# Binder design against an aminotransferase domain

The target was an aminotransferase class I/classII large domain-containing protein.

Target sequence: MVPLPVQNAMVAALSDESHVQQQSARYQNRRSILMPALTKSGFTIKHSEAGLYIWCTRNEDCWQSVDWFAALGVLVTPGSFYGDPSFIRIALTARDEQIKSVAERISA

Starting binder: SNELIDYLLDILEEIFLVPDDKDEFEAMEIFIDYFMGIAEDMIKELEKSAGKKGGKDADKKIRLYEMFLAYLKRIQREMQERMRKR

In silico complex, binder last:
């Protein structure tokens, strides 16, 4: 059985094409907030130009990066799922307030 | 190539932050338990199929679900640790 918040995320993902222009502006703003904080924390960003994610590395095992973010209460995806075990994937689909909170936490 | 795992990872990434609110925290614990159950069930089903058919594809999928389960266990441990520090 899928909980209601999980169902809501599914619906939002399926409807993204109808809202591309509005969402593009939101994702650009979220990138502009999060990318400088990631770079300051030692991450090299490889892919962020389009789409819903940041693909980045700190030249360490991705599980070390995952643990570092987890200690700050932040969920990121280990690149091992995609065959790149030094990279992580960070979603830009979170709320603007959450993106700002993460940027502050990793900058501290 | 594993649509279910990709789907579940997308959901986890949208959660993004371990909640500070007690009710939201408990809801997230339920999500994590639910996802762990899905992963465990899929491993069991794939092990049954691999035993009869064999093959690299079943083994690869089992490894992906085992990795996903390990990821969820790390999230669960961090949630518990953050609760203790409050």
């Amino acid at each position: 059985m899928v909980p209601l918040p999980v169902q809501n995320a599914m619906v939002a993902a399926l409807s993204d094409e109808s809202h591309v222009q509005q969402q593009s502006a939101r994702y650009q703003n979220r990138r502009s907030i999060l990318m400088p904080a990631l770079t300051k924390s030692g991450f090299t960003i490889k892919h962020s130009e389009a789409g819903l994610y940041i693909w980045c590395t700190r030249n360490e095992d991705c599980w070390q990066s995952v643990d570092w973010f987890a200690a700050l209460g932040v969920l990121v995806t280990p690149g091992s799922f995609y065959g790149d075990p030094s990279f992580i994937r960070i979603a830009l689909t979170a709320r603007d307030e959450q993106i700002k909170s993460v940027a502050e936490r990793i900058s501290a | 190539s594993n649509e279910l795992i990709d789907y579940l990872l997308d959901i986890l990434e949208e959660i993004f932050l371990v909640p500070d609110d007690k009710d939201e925290f408990e809801a997230m614990e339920i999500f994590i338990d639910y996802f762990m159950g899905i992963a465990e069930d899929m491993i069991k089903e794939l092990e049954k199929s691999a035993g009869k058919k064999g093959g690299k594809d079943a083994d690869k999928k089992i490894r992906l679900y085992e990795m996903f389960l390990a990821y969820l266990k790390r999230i669960q441990r961090e949630m518990q640790e953050r609760m203790r520090k409050r």

Nothing was measured in a lab: all structures and outcomes came from computational prediction.

## Helix 3 and the target's Trp63 and Phe81

Candidate 1 made two substitutions in the binder's third helix, Met67Thr and Glu78Leu. Met67 had packed against the target's Trp63, Ser80 and Phe81, and Glu78 against its Ala70. The modelled interaction got weaker. Leu78 still met Ala70, but Thr67 no longer reached Ser80. A short, polar threonine may have covered this aromatic patch less well, though either substitution could have been responsible.

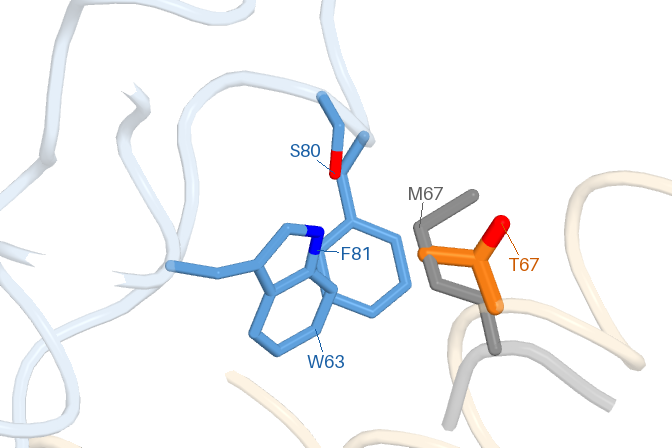
Met67Thr beside target Trp63, Ser80 and Phe81, with the old side chain gray, the new one orange and target residues blue. Throughout, dashed lines are the polar contacts of just the one model drawn; some don't hold up in repeat predictions, and the text doesn't count them.

Candidate 2 paired Phe68Leu with Glu81Arg. The binder's Phe68 had rested on the target's Phe81, while its Glu81 had no steady partner. This was a better predicted binder than the starting design and became the parent. Leu68 kept the Phe81 contact, and Arg81 also lacked a steady partner. Binder Phe16 picked up target Val74, but it had done so in candidate 1 too, so the contacts did not explain the gain.

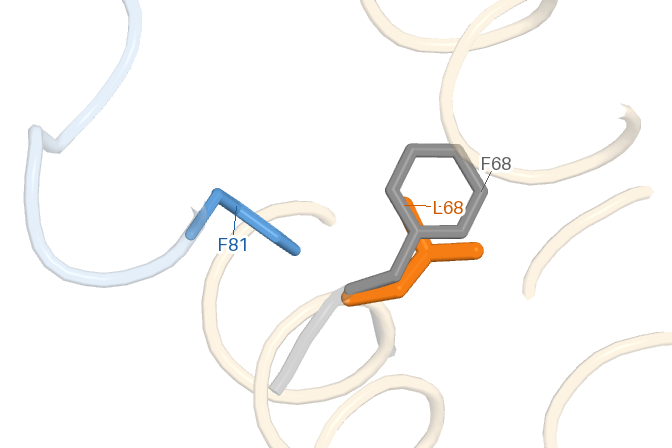
Phe68Leu next to target Phe81.

## Helix 1 and its neighbours in helix 3

Candidate 3 combined Leu9Asn, Glu14Leu and Ile75Arg. Leu9 had packed on the target's Thr77 and Phe81, Glu14 had grazed its Thr93, Ala94 and Gln98, and Ile75 had lain against its Leu75. The candidate scored far below the parent, and no reliable binding arrangement emerged. Putting an amide and a charge at two hydrophobic contacts was a plausible cause, but the substitutions could not be judged separately.

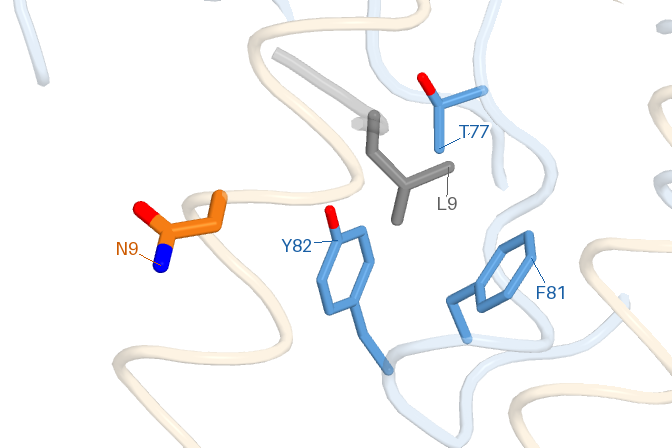
Leu9Asn, overlaid on the parent's pose, with target Thr77, Phe81 and Tyr82.

Candidate 4 carried Leu9Val alone, at the residue spanning the target's Thr77 and Phe81. The modelled interaction became much weaker. Val9 touched only Thr77, and binder Asp10 lost its hydrogen bond to target Tyr53. Hydrophobicity alone was evidently not enough here: valine, one carbon shorter and branched next to the backbone, appeared to lack the reach to meet the Phe81 ring.

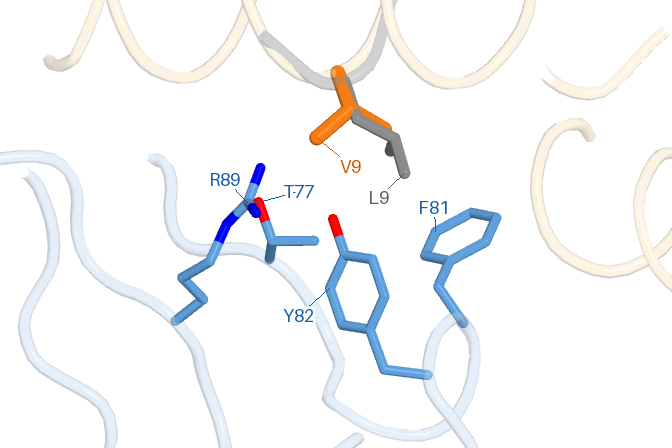
Leu9Val among target Thr77, Phe81, Tyr82 and Arg89.

Candidate 5 brought together Leu12Glu, Glu14Arg and Arg74Asn. Leu12 had brushed the target's Leu75, and Glu14 its Thr93, Ala94 and Gln98. Arg74 had packed on target Trp63 and formed a salt bridge with Asp67. The result was a far poorer predicted binder, which could not be placed on the target with confidence. A carboxylate near Leu75 may have been costly, as may a short polar residue beside Trp63.

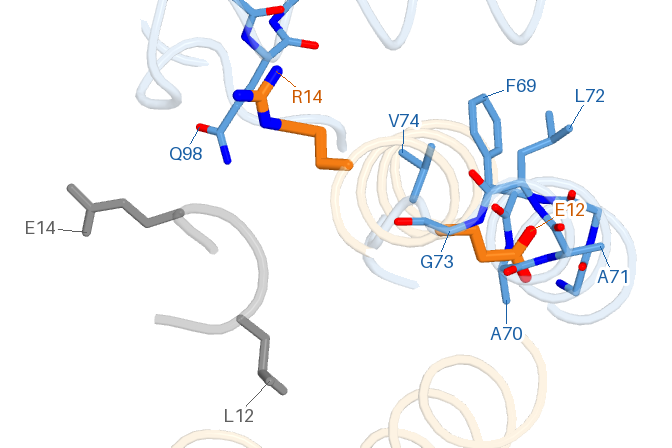
Glu14Arg and Leu12Glu, overlaid on the parent's pose, with target residues including Asp67, Gly73, Val74 and Gln98.

Candidate 6 introduced Tyr71Lys and Glu78Asp in helix 3. Tyr71 had nestled among the target's Trp63, Val66, Pro78 and Phe81 and hydrogen-bonded to the backbone of its Val76, while Glu78 had touched its Ala70. It scored well below the parent, leaving the binding geometry uncertain. Exchanging a broad ring for a flexible, charged chain in nonpolar surroundings seemed the likelier cause, although Asp78 could have contributed.

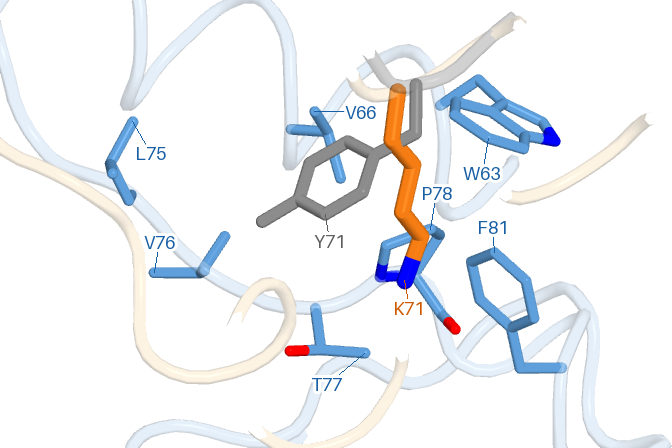
Tyr71Lys, overlaid on the parent's pose, with target Trp63, Val66, Val76, Pro78 and Phe81.

## The loop after helix 1 and the surrounding helices

Candidate 7 contained Glu14Ile and Phe16Tyr. Glu14 had only skimmed the target. Phe16, in the binder's loop, had occupied a pocket formed by target Val74, Ile90, Ala94, Gln98, Ile99 and Val102, with a backbone-to-backbone hydrogen bond to Leu75. The modelled interaction was about as strong as before, and the parent was retained.

Ile14 made no steady contact. Tyr16 kept the Leu75 bond and much of the packing, lost Val74 and Ile90, and both touched Ala91 and hydrogen-bonded to its backbone. That bond may have offset the cost of burying a hydroxyl and of a few contacts lost nearby.

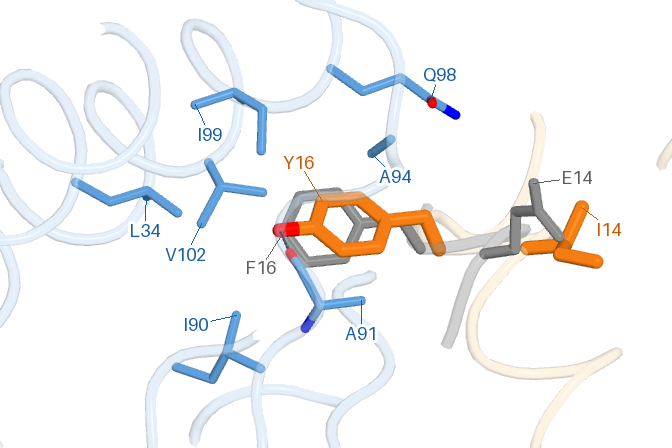
Phe16Tyr and Glu14Ile with target residues including Ile90, Ala91, Ala94, Gln98, Ile99 and Val102.

Candidate 8 joined Leu17Ser to Tyr71Met. Leu17 had covered the target's Val74, Gln98, Val102 and Arg105, and Tyr71 had sat between its Trp63, Val66, Pro78 and Phe81, bonded to the Val76 backbone. This one scored below the parent. Ser17 offered only a hydrogen bond to Gln98. Met71 kept most of the packing and added Thr77, but lost Val66 and the hydrogen bond. Losses at either site probably outweighed the gains, which included a salt bridge from binder Glu24 to target Arg95.

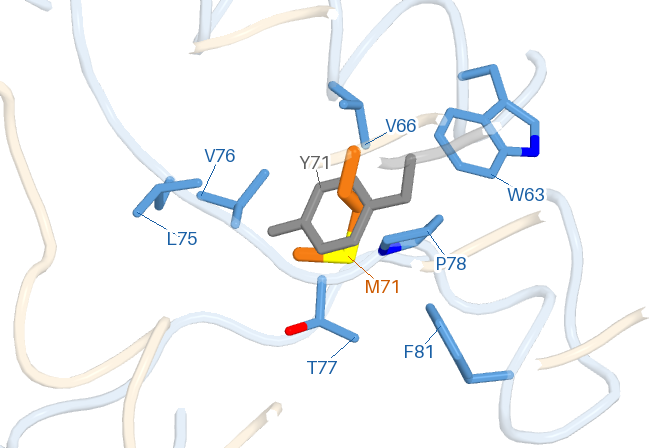
Tyr71Met among target residues including Trp63, Val66, Val76, Thr77, Pro78 and Phe81.

Candidate 9 comprised Leu9Gln, Phe16Ile and Met67Tyr. Leu9 had contacted the target's Thr77 and Phe81, Phe16 had filled the pocket by its Ile90 and Val102, and Met67 in this parent had touched its Ser80 and Phe81. The modelled interaction weakened sharply, and no dependable complex was predicted. Given Leu9's sensitivity in candidate 4, polar glutamine was a suspect, but so were an underfilled pocket and a bulky ring at 67.

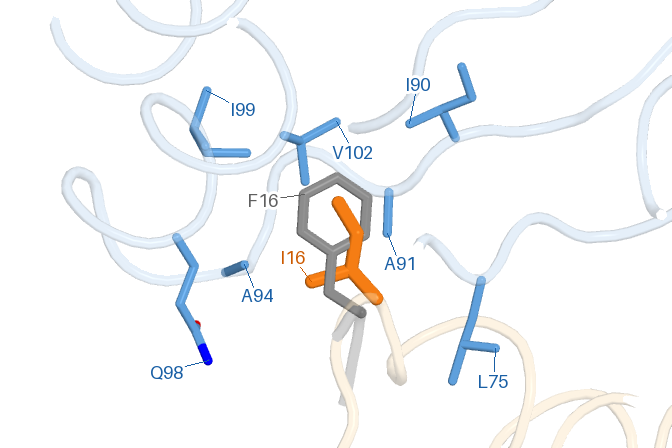
Phe16Ile with target residues including Leu75, Ile90, Ala94, Ile99 and Val102.

Candidate 10 changed only Met67Ile, where methionine had lain against the target's Ser80 and Phe81. The modelled interaction got stronger, and this became the parent. Ile67 kept both contacts and also reached Trp63. Binder Leu12 settled against target Leu75, and binder Ala70 against Trp63. Isoleucine, stiffer than methionine and more hydrophobic than threonine, probably suited the aromatic patch better. The gain came even though binder Asp10 lost its links to target Tyr53 and Arg89.

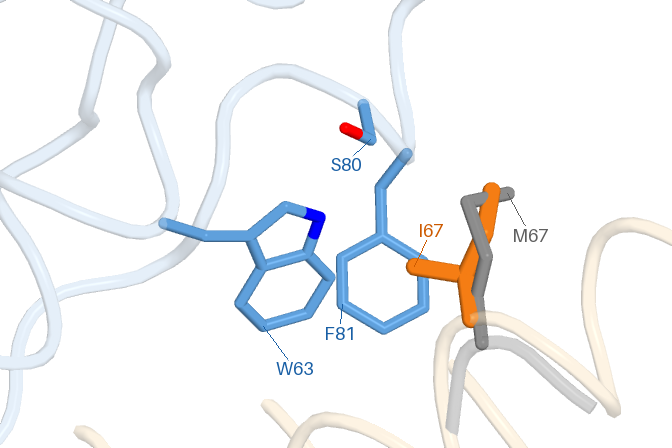
Met67Ile against target Trp63, Ser80 and Phe81.

Candidate 11 grouped Ile5Tyr, Phe16Trp and Ile75Met. Ile5 had touched the target's Phe81, Phe16 had sat in its pocket, and Ile75 had packed on its Leu75. It was a much poorer predicted binder than the parent, with no trustworthy placement. Tryptophan may have been too large for the pocket, though the other substitutions left that unproven.

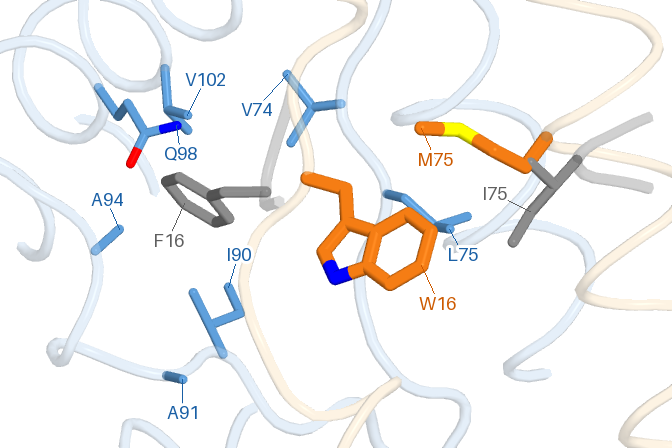
Phe16Trp and Ile75Met with target residues including Val74, Leu75, Ile90, Ala94 and Val102.

Candidate 12 coupled Phe16Ile with Arg74Phe, replacing the pocket ring and the arginine that had met the target's Trp63 and Asp67. It scored far below the parent. Ile16 held the backbone bond to Leu75 and still touched Ala94, Gln98 and Val102, but lost Val74, Ile90 and Ile99. Phe74 gave up the salt bridge and spread over target Trp63, Val66, Asp67 and Ala70. Binder Leu12 and Ile15 also slipped off target Leu75. An incompletely filled pocket was a likely cause, although Phe74 may have shared the blame.

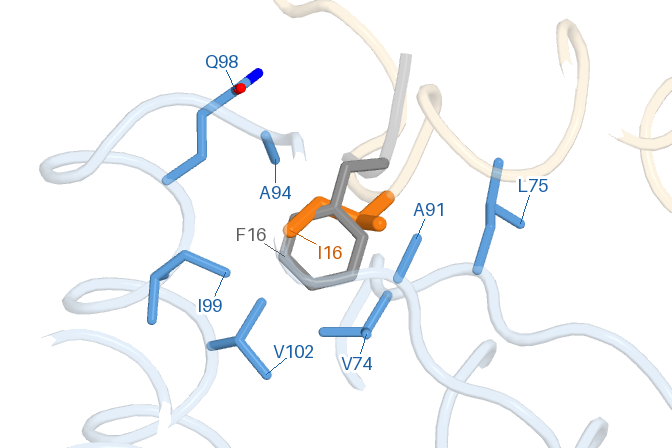
Phe16Ile with target residues including Val74, Leu75, Ala94, Gln98, Ile99 and Val102.

Candidate 13 made the substitutions Glu13Leu, Leu17Glu and Glu78Asp. Glu13 had formed a salt bridge with the target's Arg89, hydrogen-bonded to its Thr77 and packed on its Ala91. Leu17 had rested on target Val74, Gln98 and Arg105, and Glu78 on Ala70. The modelled interaction was far weaker, and the binder's position was unresolved. Leucine could not pair with Arg89, and glutamate would have brought charge against Val74; either might have mattered.

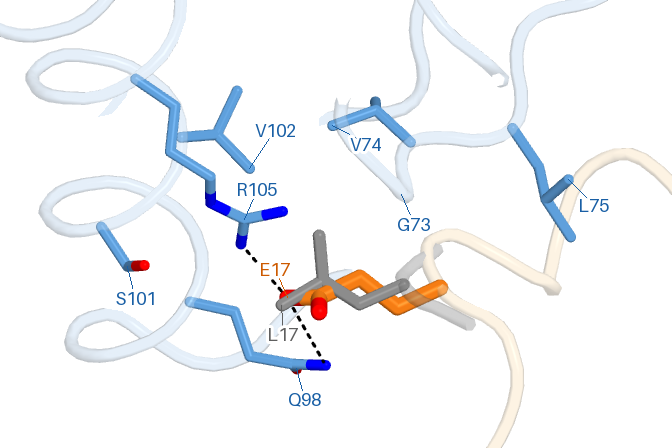
Leu17Glu with target residues including Val74, Gln98, Val102 and Arg105.

Candidate 14 combined Phe16Ile with Arg81Trp. Phe16 had reached the target's Ile90 and Ile99 in the pocket, whereas Arg81 had only a glancing contact with its Ala71. A far poorer predicted binder resulted, without a convincing docked structure. Every candidate containing Ile16 had fared badly, with different companions each time, which suggested that the pocket needed the ring, though Phe16Ile was never tested alone.

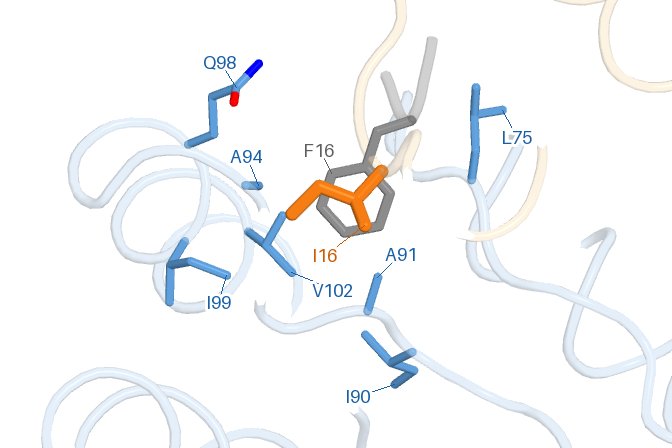
Phe16Ile with target residues including Ile90, Ala91, Ala94, Ile99 and Val102.

## Around the target's Leu75, Arg89 and Trp63

Candidate 15 had the single substitution Ile75Val, at the binder residue lying on the target's Leu75. It scored below the parent. Val75 still touched Leu75, and binder Asp10 regained its salt bridge with target Arg89, so the contacts gave no clear explanation. Having one carbon fewer may simply have loosened the packing.

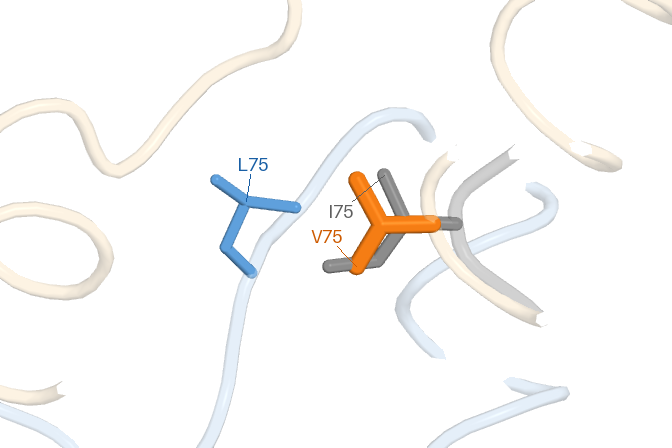
Ile75Val beside target Leu75.

Candidate 16 carried Glu13Asp, Ala70Arg and Arg74Val. Glu13 had engaged the target's Thr77, Arg89 and Ala91. The binder's Ala70 and Arg74 had both packed on target Trp63, with Arg74 also pairing with Asp67. The modelled interaction grew stronger, and all three substitutions were kept.

Asp13 retained the Arg89 salt bridge and the Ala91 contact but lost the hydrogen bond to Thr77. Arg70 and Val74 both packed on Trp63, and the Asp67 salt bridge disappeared. Binder Tyr71 gained target Thr77 and lost Phe81. Arginine's long side chain and a compact valine may have covered the tryptophan better, but no single substitution could be credited.

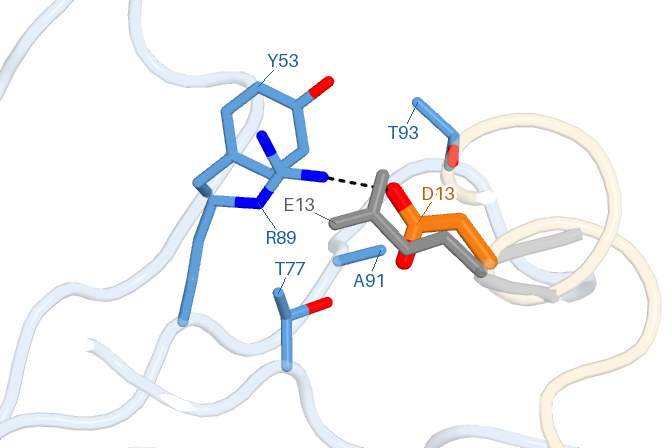
Glu13Asp with target Tyr53, Thr77, Arg89, Ala91 and Thr93.

## What this target wants from a binder

Candidate 16 was the best design overall, a far better predicted binder than the start, with a confidently modelled interface. It carried Glu13Asp, Met67Ile, Phe68Leu, Ala70Arg, Arg74Val and Glu81Arg.

Final binder: SNELIDYLLDILDEIFLVPDDKDEFEAMEIFIDYFMGIAEDMIKELEKSAGKKGGKDADKKIRLYEILLRYLKVIQREMQRRMRKR

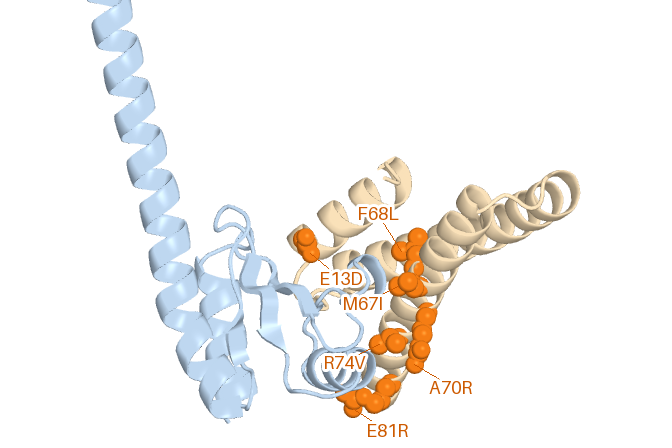
The final complex, with the target pale blue, the binder pale orange and side chains that differ from the start as orange spheres.

The predictions favored a largely hydrophobic interface. Single substitutions gave the clearest evidence: leucine over valine at binder position 9, reaching target Thr77 and Phe81; isoleucine over methionine at 67, against Trp63, Ser80 and Phe81; and isoleucine over valine at 75, on Leu75.

Combined substitutions gave less certain guidance. They favored phenylalanine at binder position 16, or possibly tyrosine, in the pocket by target Ile99 and Val102, with leucine beside it at 17. They also favored tyrosine at 71, which both packed and bonded to the target's Val76 backbone, and an acid at 13 facing its Arg89. Leucine sufficed at 68, and the best design did without the salt bridges from binder positions 10 and 74.

The predictions argued against shortening binder positions 9 and 75 and, more tentatively, against isoleucine or tryptophan at 16 and against polar or charged replacements at 9, 12, 17, 67, 71 and 75.